User: The target is a hemopexin repeat-containing protein from Bacillota, possibly a single domain of it: MSSIKSAIMWPNGKIYFFDGLHSTYYTFDIQSEQYDPNPKPMSDFPGLDGISIEGAIVWPTVPPLLPPPFENAYFFSSDKWYNYKIGSGLEASSPLPTKLNFQGVLPGPNGDYCIHAAMFGPDPFVYFFQYDRYYKYDVLTNRVVHGYPCLIKDDWRGVWTTGQNLTAAFVWPKLIDLRMKIYFFTPTLYMRYDVLSKKVDDGYPKPISGKWIP

The starting minibinder is: MSREERDRAEERRIDAAEDFRIAPQFIYEKHYEETLEKLYRRLAEAPEEEREEILERIEELEEGHEFFRSQMRKWRRYLRRRRRRLRRRLRR

Predicted starting complex, target first:
Amino acid sequence: MSSIKSAIMWPNGKIYFFDGLHSTYYTFDIQSEQYDPNPKPMSDFPGLDGISIEGAIVWPTVPPLLPPPFENAYFFSSDKWYNYKIGSGLEASSPLPTKLNFQGVLPGPNGDYCIHAAMFGPDPFVYFFQYDRYYKYDVLTNRVVHGYPCLIKDDWRGVWTTGQNLTAAFVWPKLIDLRMKIYFFTPTLYMRYDVLSKKVDDGYPKPISGKWIP
Amino acid sequence: MSREERDRAEERRIDAAEDFRIAPQFIYEKHYEETLEKLYRRLAEAPEEEREEILERIEELEEGHEFFRSQMRKWRRYLRRRRRRLRRRLRR
Repeated sequence: MSSIKSAIMWPNGKIYFFDGLHSTYYTFDIQSEQYDPNPKPMSDFPGLDGISIEGAIVWPTVPPLLPPPFENAYFFSSDKWYNYKIGSGLEASSPLPTKLNFQGVLPGPNGDYCIHAAMFGPDPFVYFFQYDRYYKYDVLTNRVVHGYPCLIKDDWRGVWTTGQNLTAAFVWPKLIDLRMKIYFFTPTLYMRYDVLSKKVDDGYPKPISGKWIP
Repeated sequence: MSREERDRAEERRIDAAEDFRIAPQFIYEKHYEETLEKLYRRLAEAPEEEREEILERIEELEEGHEFFRSQMRKWRRYLRRRRRRLRRRLRR
């Protein structure tokens, strides 16, 4: 049974699901809501092949200072951060230490500065998920909002039910049943979270395989 | 970079954020408008027995839209507070 280590929603309308153990990825087309059953090589992302990708996010730009709205993808692996310029590749300075670049993120229980999943939220903040906790990150001040981290179980009802680290999270770019939804992922399961009711929908979690990847 | 230079850079980012719709905000406003338009067209064409269901879906959509707009009002208040704080520091 397939599992994912990470995923990223890309500006081309696809979601890339990464299996760091096998150096491959699968794609899912947002418009058709169908996955491509053929695994693809991580060599398609030069400089990222051979790393265990964890948190991944296309960083929100603050126009008009940054005319293209989607220029950079950030990839996290262990205690490091990789800045990937979309259309160009990995920035020459990558990787850089996470702790020096995301002020206010604390080490996890094992002393590690890791980010397991990242998303641009339903409000204009970035959310970082680390073990059983999360951070609200202010892209205008480039620091964690005061009062964080908080526990996932307290503020994202139903998301921390398996005890597994989250591997991805996305605010879905369309309404589903007239509601704003967030999809949360673990290595093998996904959950649909309703932003208005502030809980995971009935009938979740569900397997990732057969819906998002083969 | 000095504190003053960092504060002016932040002020410019805040000004840009107010002048430009941040991508999630724009996406949801557009989807709300398109979805609402479709529902009103369905209502105009619907037989009487379907009308109540369509009206319930319109109400559900408006509830979600009001939640989203409330989040945007909070964001705008946050931006205004940050700008005022920065301007006070810059005048010292």

Reply: All structures and binding effects here are computed estimates, which only experiments could confirm.

User: What do F67V and Y78F do to the binder in the first trial?

Reply: Predicted affinity is lower, so the starting design remains the running best. In the binder's third helix, Phe67 packs against the target's Val195 and Leu196, while Tyr78 hydrogen-bonds to the target's Asp138. Valine has less reach, and phenylalanine lacks the hydroxyl for that bond. Either loss could matter, but the variant has no reliable pose in which to check.

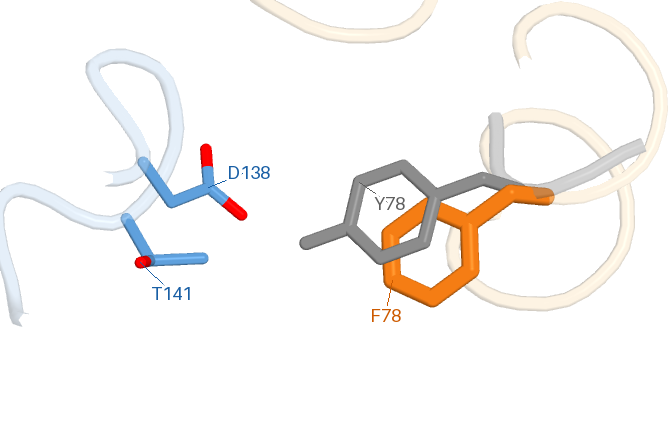
Y78F near the target's Asp138 and Thr141, with the variant overlaid on the earlier pose, the old side chain gray, the new one orange and target residues blue. Each close-up shows one of several predicted models, with close polar atoms joined by dashes; the description keeps to bonds found in a majority of the models.

User: What about H31Q with E60M?

Reply: The pair is computed to be favorable, and both changes enter the running best. In the binder's second helix, His31 hydrogen-bonds to the backbone of the target's Pro173. The flexible amide of Gln31 keeps that bond, adds one to the backbone of Leu175, and packs on Lys174 and Leu175. In the third helix, Met60 gives up Glu60's salt bridge to the target's Arg179 and only grazes Asp177 and Leu178. Glutamine looks the likelier source of the gain, though neither change is tested alone.

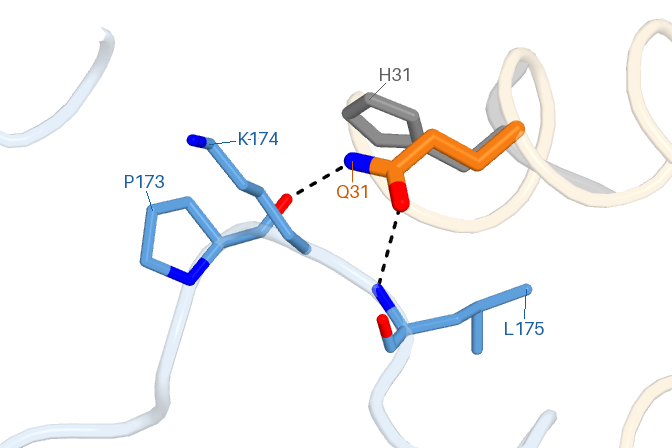
H31Q beside the target's Pro173, Lys174 and Leu175.

User: How does W75Y fare?

Reply: Predicted affinity is about the same, and the change is not kept. Trp75, in the binder's third helix, covers a nonpolar patch formed by the target's Pro124, Phe125 and Leu140. The smaller tyrosine reaches only Pro124, but the binder's Tyr78 gains packing on the target's Asp138, which may compensate.

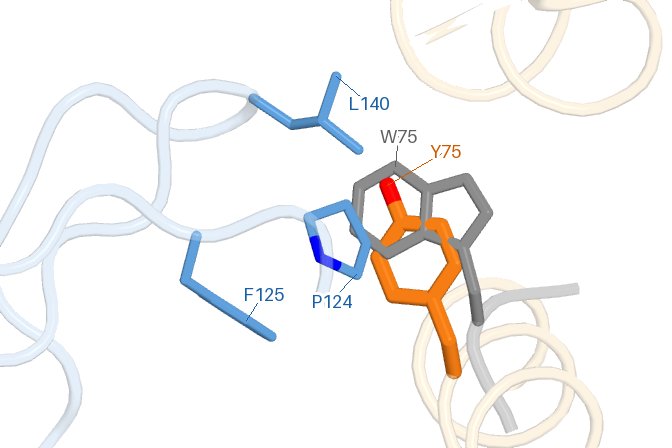
W75Y with the target's Pro124, Phe125 and Leu140.

User: And F20I?

Reply: It is computed to be neutral, so the running best stands. Phe20, in the loop after the binder's first helix, rests on the target's Val62, whereas isoleucine rests on Pro64. This looks like an even trade of nonpolar contacts along the same target loop.

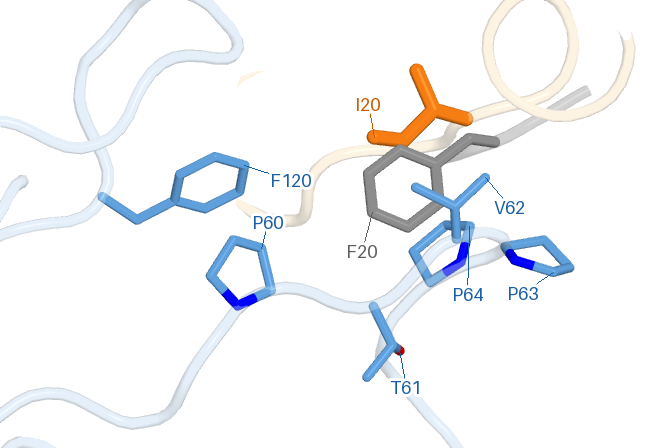
F20I near the target's Pro60 to Pro64 stretch and Phe120.

User: What happens with A16P and L61Q?

Reply: Predicted affinity is much lower, with no dependable pose, and both are dropped. The binder's Ala16 only brushes the target's Val62 and Pro63, but it lies in the first helix, which proline could disrupt. Leu61, in the third helix, packs on the target's Leu178, a greasy partner less suited to polar glutamine. Either change could be responsible.

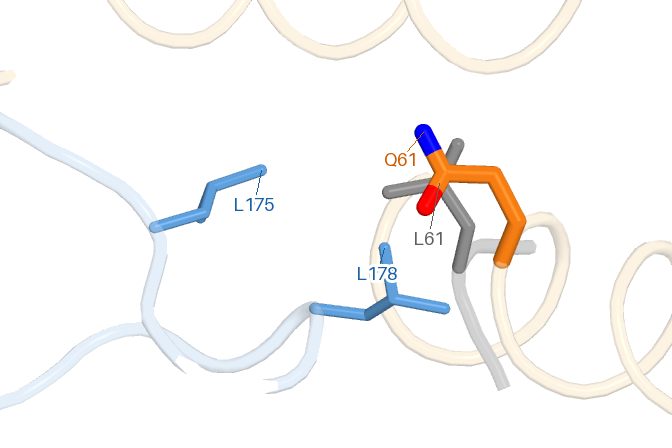
L61Q with the target's Leu175 and Leu178.

User: What does I27N do?

Reply: This change is computed to be favorable and joins the running best. Ile27, in the binder's loop, makes only glancing contact with the target's Pro173, and asparagine holds no steady target contact here. However, its binder neighbors Phe26 and Tyr28 now pack on Pro173. The benefit may be indirect, with asparagine letting the loop present those rings better.

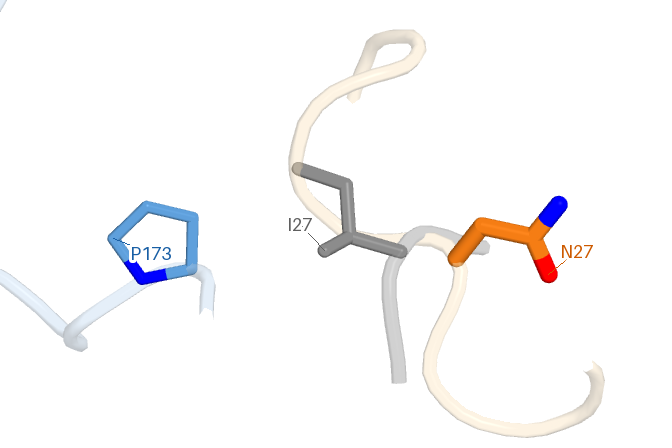
I27N near the target's Pro173.

User: How about R57Y?

Reply: It is computed to be strongly unfavorable and is discarded. Arg57, in the binder's third helix, packs on the target's Leu178, as arginine's long, flexible carbon chain allows. A rigid ring may not fit the same space, although the variant's pose is too uncertain to show why it suffers.

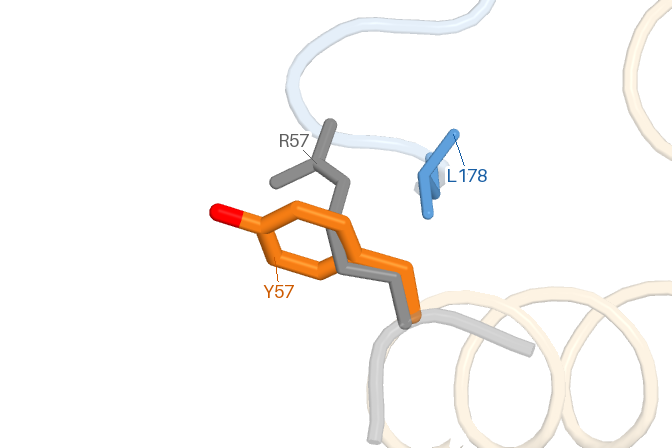
R57Y beside the target's Leu178.

User: And M60Y together with W75E?

Reply: Predicted affinity is lower, so neither is carried forward. The binder's Tyr60 packs on the target's Leu178 and Arg179, which methionine only skims. Glu75 keeps tryptophan's contact with the target's Pro124 but loses Leu140. Placing a charge on that nonpolar patch plausibly outweighs any gain at position 60, but the pair does not separate the effects.

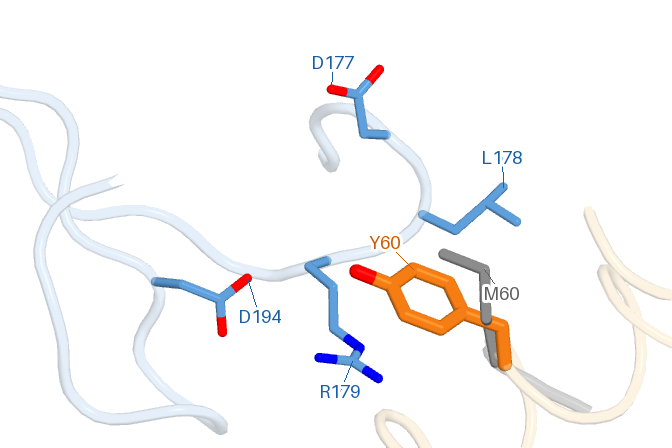
M60Y among the target's Asp177, Leu178, Arg179 and Asp194.

User: What comes of R12A and F67L?

Reply: Together they are computed to be unfavorable, and the running best is unchanged. Position 12, in the binder's first helix, has no lasting target contact as either arginine or alanine. The binder's Leu67 packs on the target's Val195 and Leu196, just as phenylalanine does. The contacts therefore do not explain the decline, though leucine may cover that surface less fully.

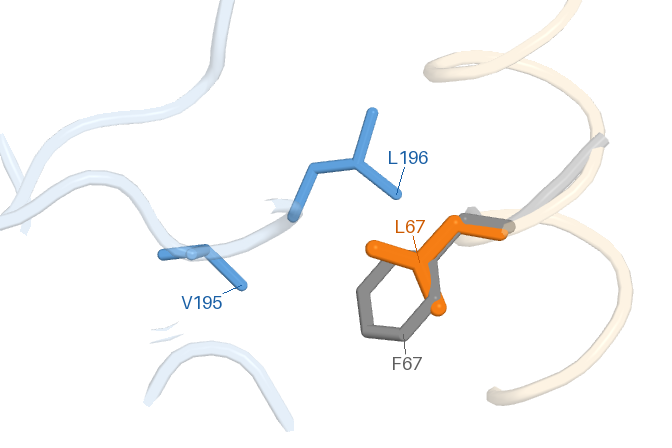
F67L against the target's Val195 and Leu196.

User: What about F26I with L79K?

Reply: Predicted affinity is far lower, and both are left behind. The binder's Phe26 loses its packing on the target's Pro173 when it becomes isoleucine. In the third helix, Leu79 lightly touches the target's Leu140, while lysine finds no steady partner.

The pose also shifts. The binder's Arg21 gains a salt bridge to the target's Glu71 and a hydrogen bond to the backbone of Phe70. But the binder's Phe20 leaves the target's Phe120 and Pro124, and its Arg57 leaves Leu178. The new polar contacts apparently cannot replace the lost packing.

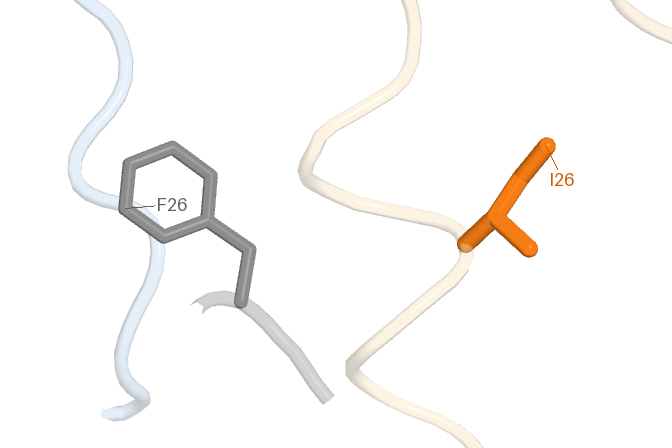
F26I with the earlier binder overlaid on the new pose, where no target residue is near enough to draw.

User: How do F20E and E63R turn out?

Reply: The combination is computed to be highly unfavorable and is not kept. In the running best, the binder's Phe20 sits on the target's Phe120 and Pro124, a nonpolar surface ill suited to glutamate. Glu63, in the binder's third helix, packs on the target's Leu196, and arginine reverses its charge. With no trustworthy pose, the cause remains uncertain.

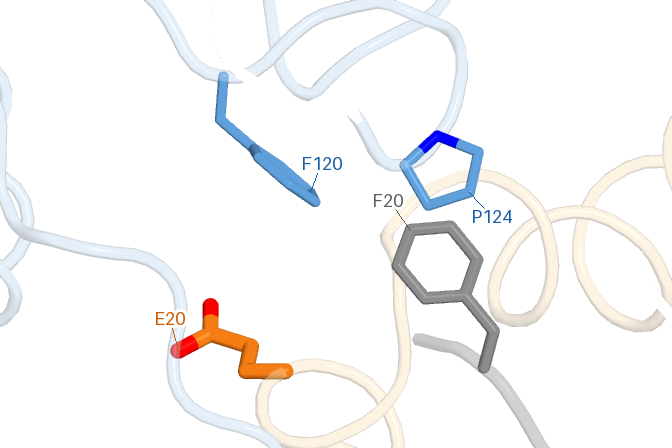
F20E near the target's Phe120 and Pro124, with the variant overlaid on the earlier pose.

User: What does F20I do on the current running best?

Reply: Predicted affinity is higher, and the change is carried forward. The binder's Ile20 keeps phenylalanine's contacts with the target's Phe120 and Pro124 and adds Pro60 and Val62. The binder's Asp19 also gains packing on the target's Pro63. The same change was neutral before I27N, which suggests that the branched side chain's fit depends on how the binder's loop sits.

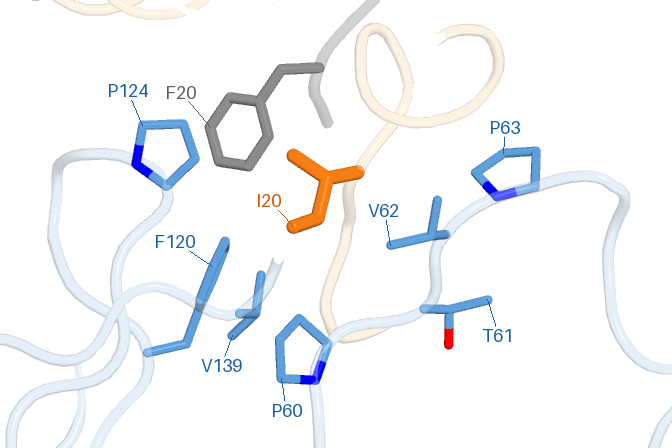
F20I among the target's Pro60, Val62, Pro63, Phe120 and Pro124, with the earlier binder overlaid on the new pose.

User: And E10L?

Reply: Predicted affinity is essentially unchanged, so glutamate stays. Glu10, in the binder's first helix, has no stable target contact here, while leucine packs on the target's Leu140. The binder's Gln31 gains packing on the target's Leu175, but the binder's Asp19 and Tyr28 lose theirs on Pro63 and Pro173, respectively. Gains and losses seem to cancel.

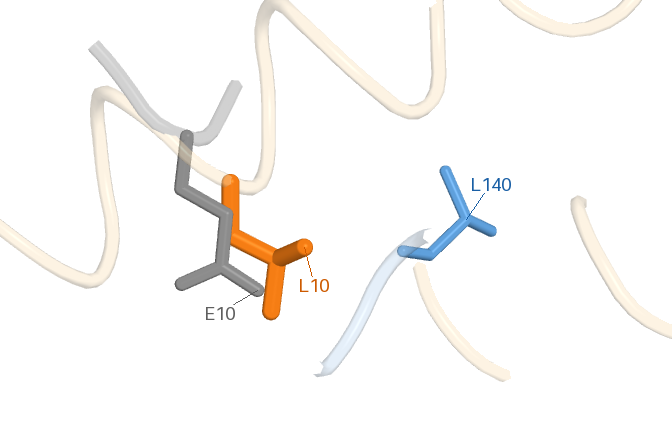
E10L beside the target's Leu140.

User: How does W75Y fare in this background?

Reply: Here it is computed to be unfavorable and is set aside. The binder's Tyr75 again touches only the target's Pro124, giving up tryptophan's contacts with Phe125 and Leu140. The binder's Gln31 gains packing on the target's Leu175, but that appears too little to offset the reduced coverage.

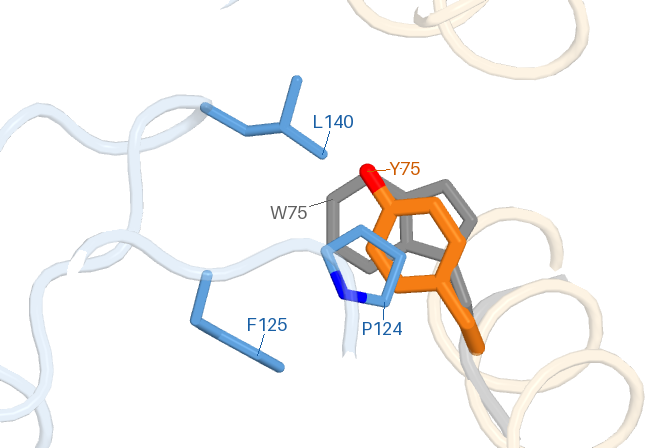
W75Y near the target's Pro124, Phe125 and Leu140.

User: What if W75Y comes with R13K?

Reply: Predicted affinity is higher, and the pair becomes part of the running best. In the binder's first helix, Arg13 only grazes the target's Val62 and Leu140, whereas Lys13 packs on Val62. The pose shifts, and Tyr75 now covers the target's Pro124, Phe125 and Leu140 while hydrogen-bonding to Asp138.

The binder's Glu10 and Gln25 gain packing on the target's Thr141 and Phe120, respectively, and its Ala23 forms a backbone-to-backbone hydrogen bond with Pro122. In exchange, the binder's Asp19 leaves the target's Pro63, and its Ile20 leaves Pro60 and Phe120. Since W75Y alone is unfavorable in this background, lysine makes the difference, perhaps by allowing a pose that suits tyrosine. R13K is not tested by itself.

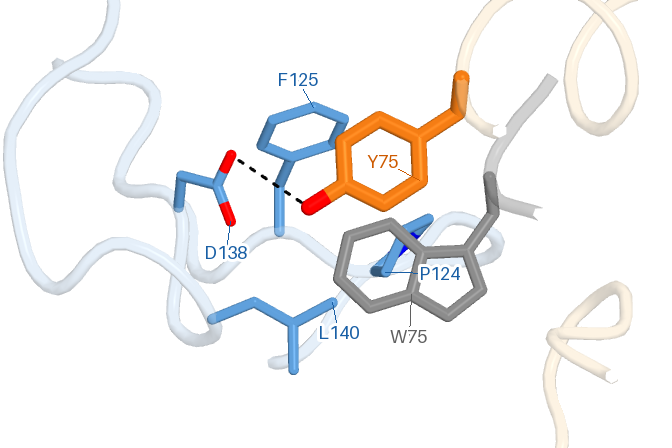
W75Y with the target's Pro124, Phe125, Asp138 and Leu140.

User: What about F26M and Y75M?

Reply: Predicted affinity is much lower, and neither is kept. The binder's Phe26 nestles against the target's Met9, Val171, Trp172 and Pro173, while Met26 makes no steady contact. Met75 retains only the target's Pro124, losing Phe125, Leu140 and the bond to Asp138. The binder's Tyr28 also loses its packing on the target's Pro173 and Lys174 and its bond to the Lys174 backbone. A flexible nonpolar chain seems a poor substitute for a ring at one or both positions.

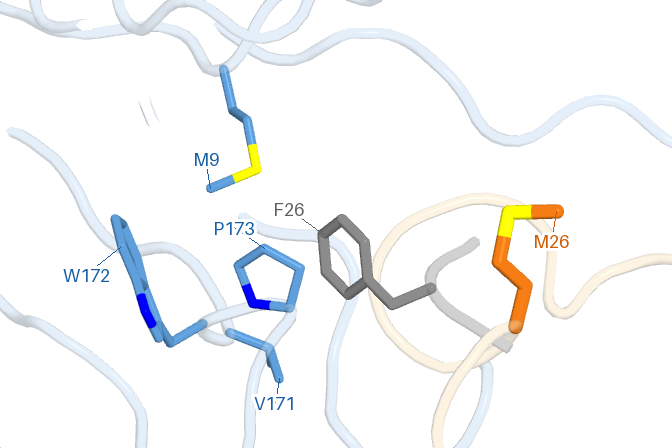
F26M with the target's Met9, Val171, Trp172 and Pro173.

User: Which design is best overall?

Reply: It is the one carrying R13K, F20I, I27N, H31Q, E60M and W75Y, with a confidently modelled interface and much higher predicted affinity than the start: MSREERDRAEERKIDAAEDIRIAPQFNYEKQYEETLEKLYRRLAEAPEEEREEILERIEMLEEGHEFFRSQMRKYRRYLRRRRRRLRRRLRR

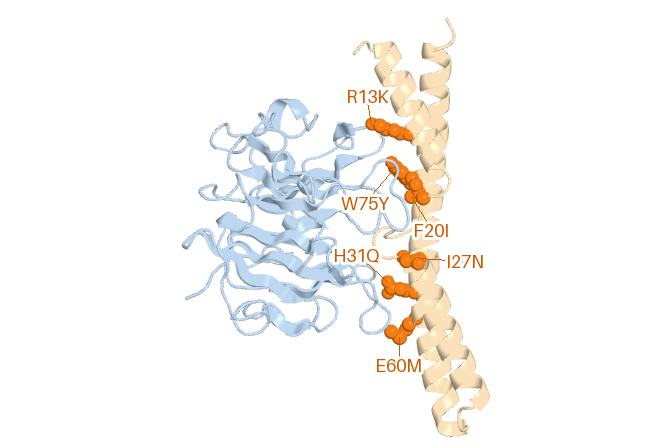
The final complex, with the target pale blue, the binder pale orange and side chains that differ from the start shown as orange spheres.

User: What does this target want from a binder?

Reply: The predictions favor nonpolar packing supported by hydrogen bonds to the target's backbone. Along the target's Val171 to Leu175 stretch, they favor rings at binder positions 26 and 28, with Tyr28 and Gln31 bonding to the backbone and a small polar asparagine at 27.

On the target's Pro124, Phe125 and Leu140 patch, they favor an aromatic residue at binder position 75: tryptophan, or tyrosine reaching Asp138 when paired with Lys13. Binder position 20 suits a nonpolar side chain, with isoleucine preferred once Asn27 is present. The binder's Arg57, Met60 and Leu61 surround the target's Leu178, while its Phe67 and Phe68 cover Leu196, Val195 and Met180.

The predictions argue against tyrosine at binder position 57. Less certainly, because the changes come in pairs, they discourage acidic residues at 20 or 75, losing the rings at 26, 67 or 75, and proline at 16 or glutamine at 61. They also favor judging each change in context, since the same substitution can fare differently as the rest of the binder changes.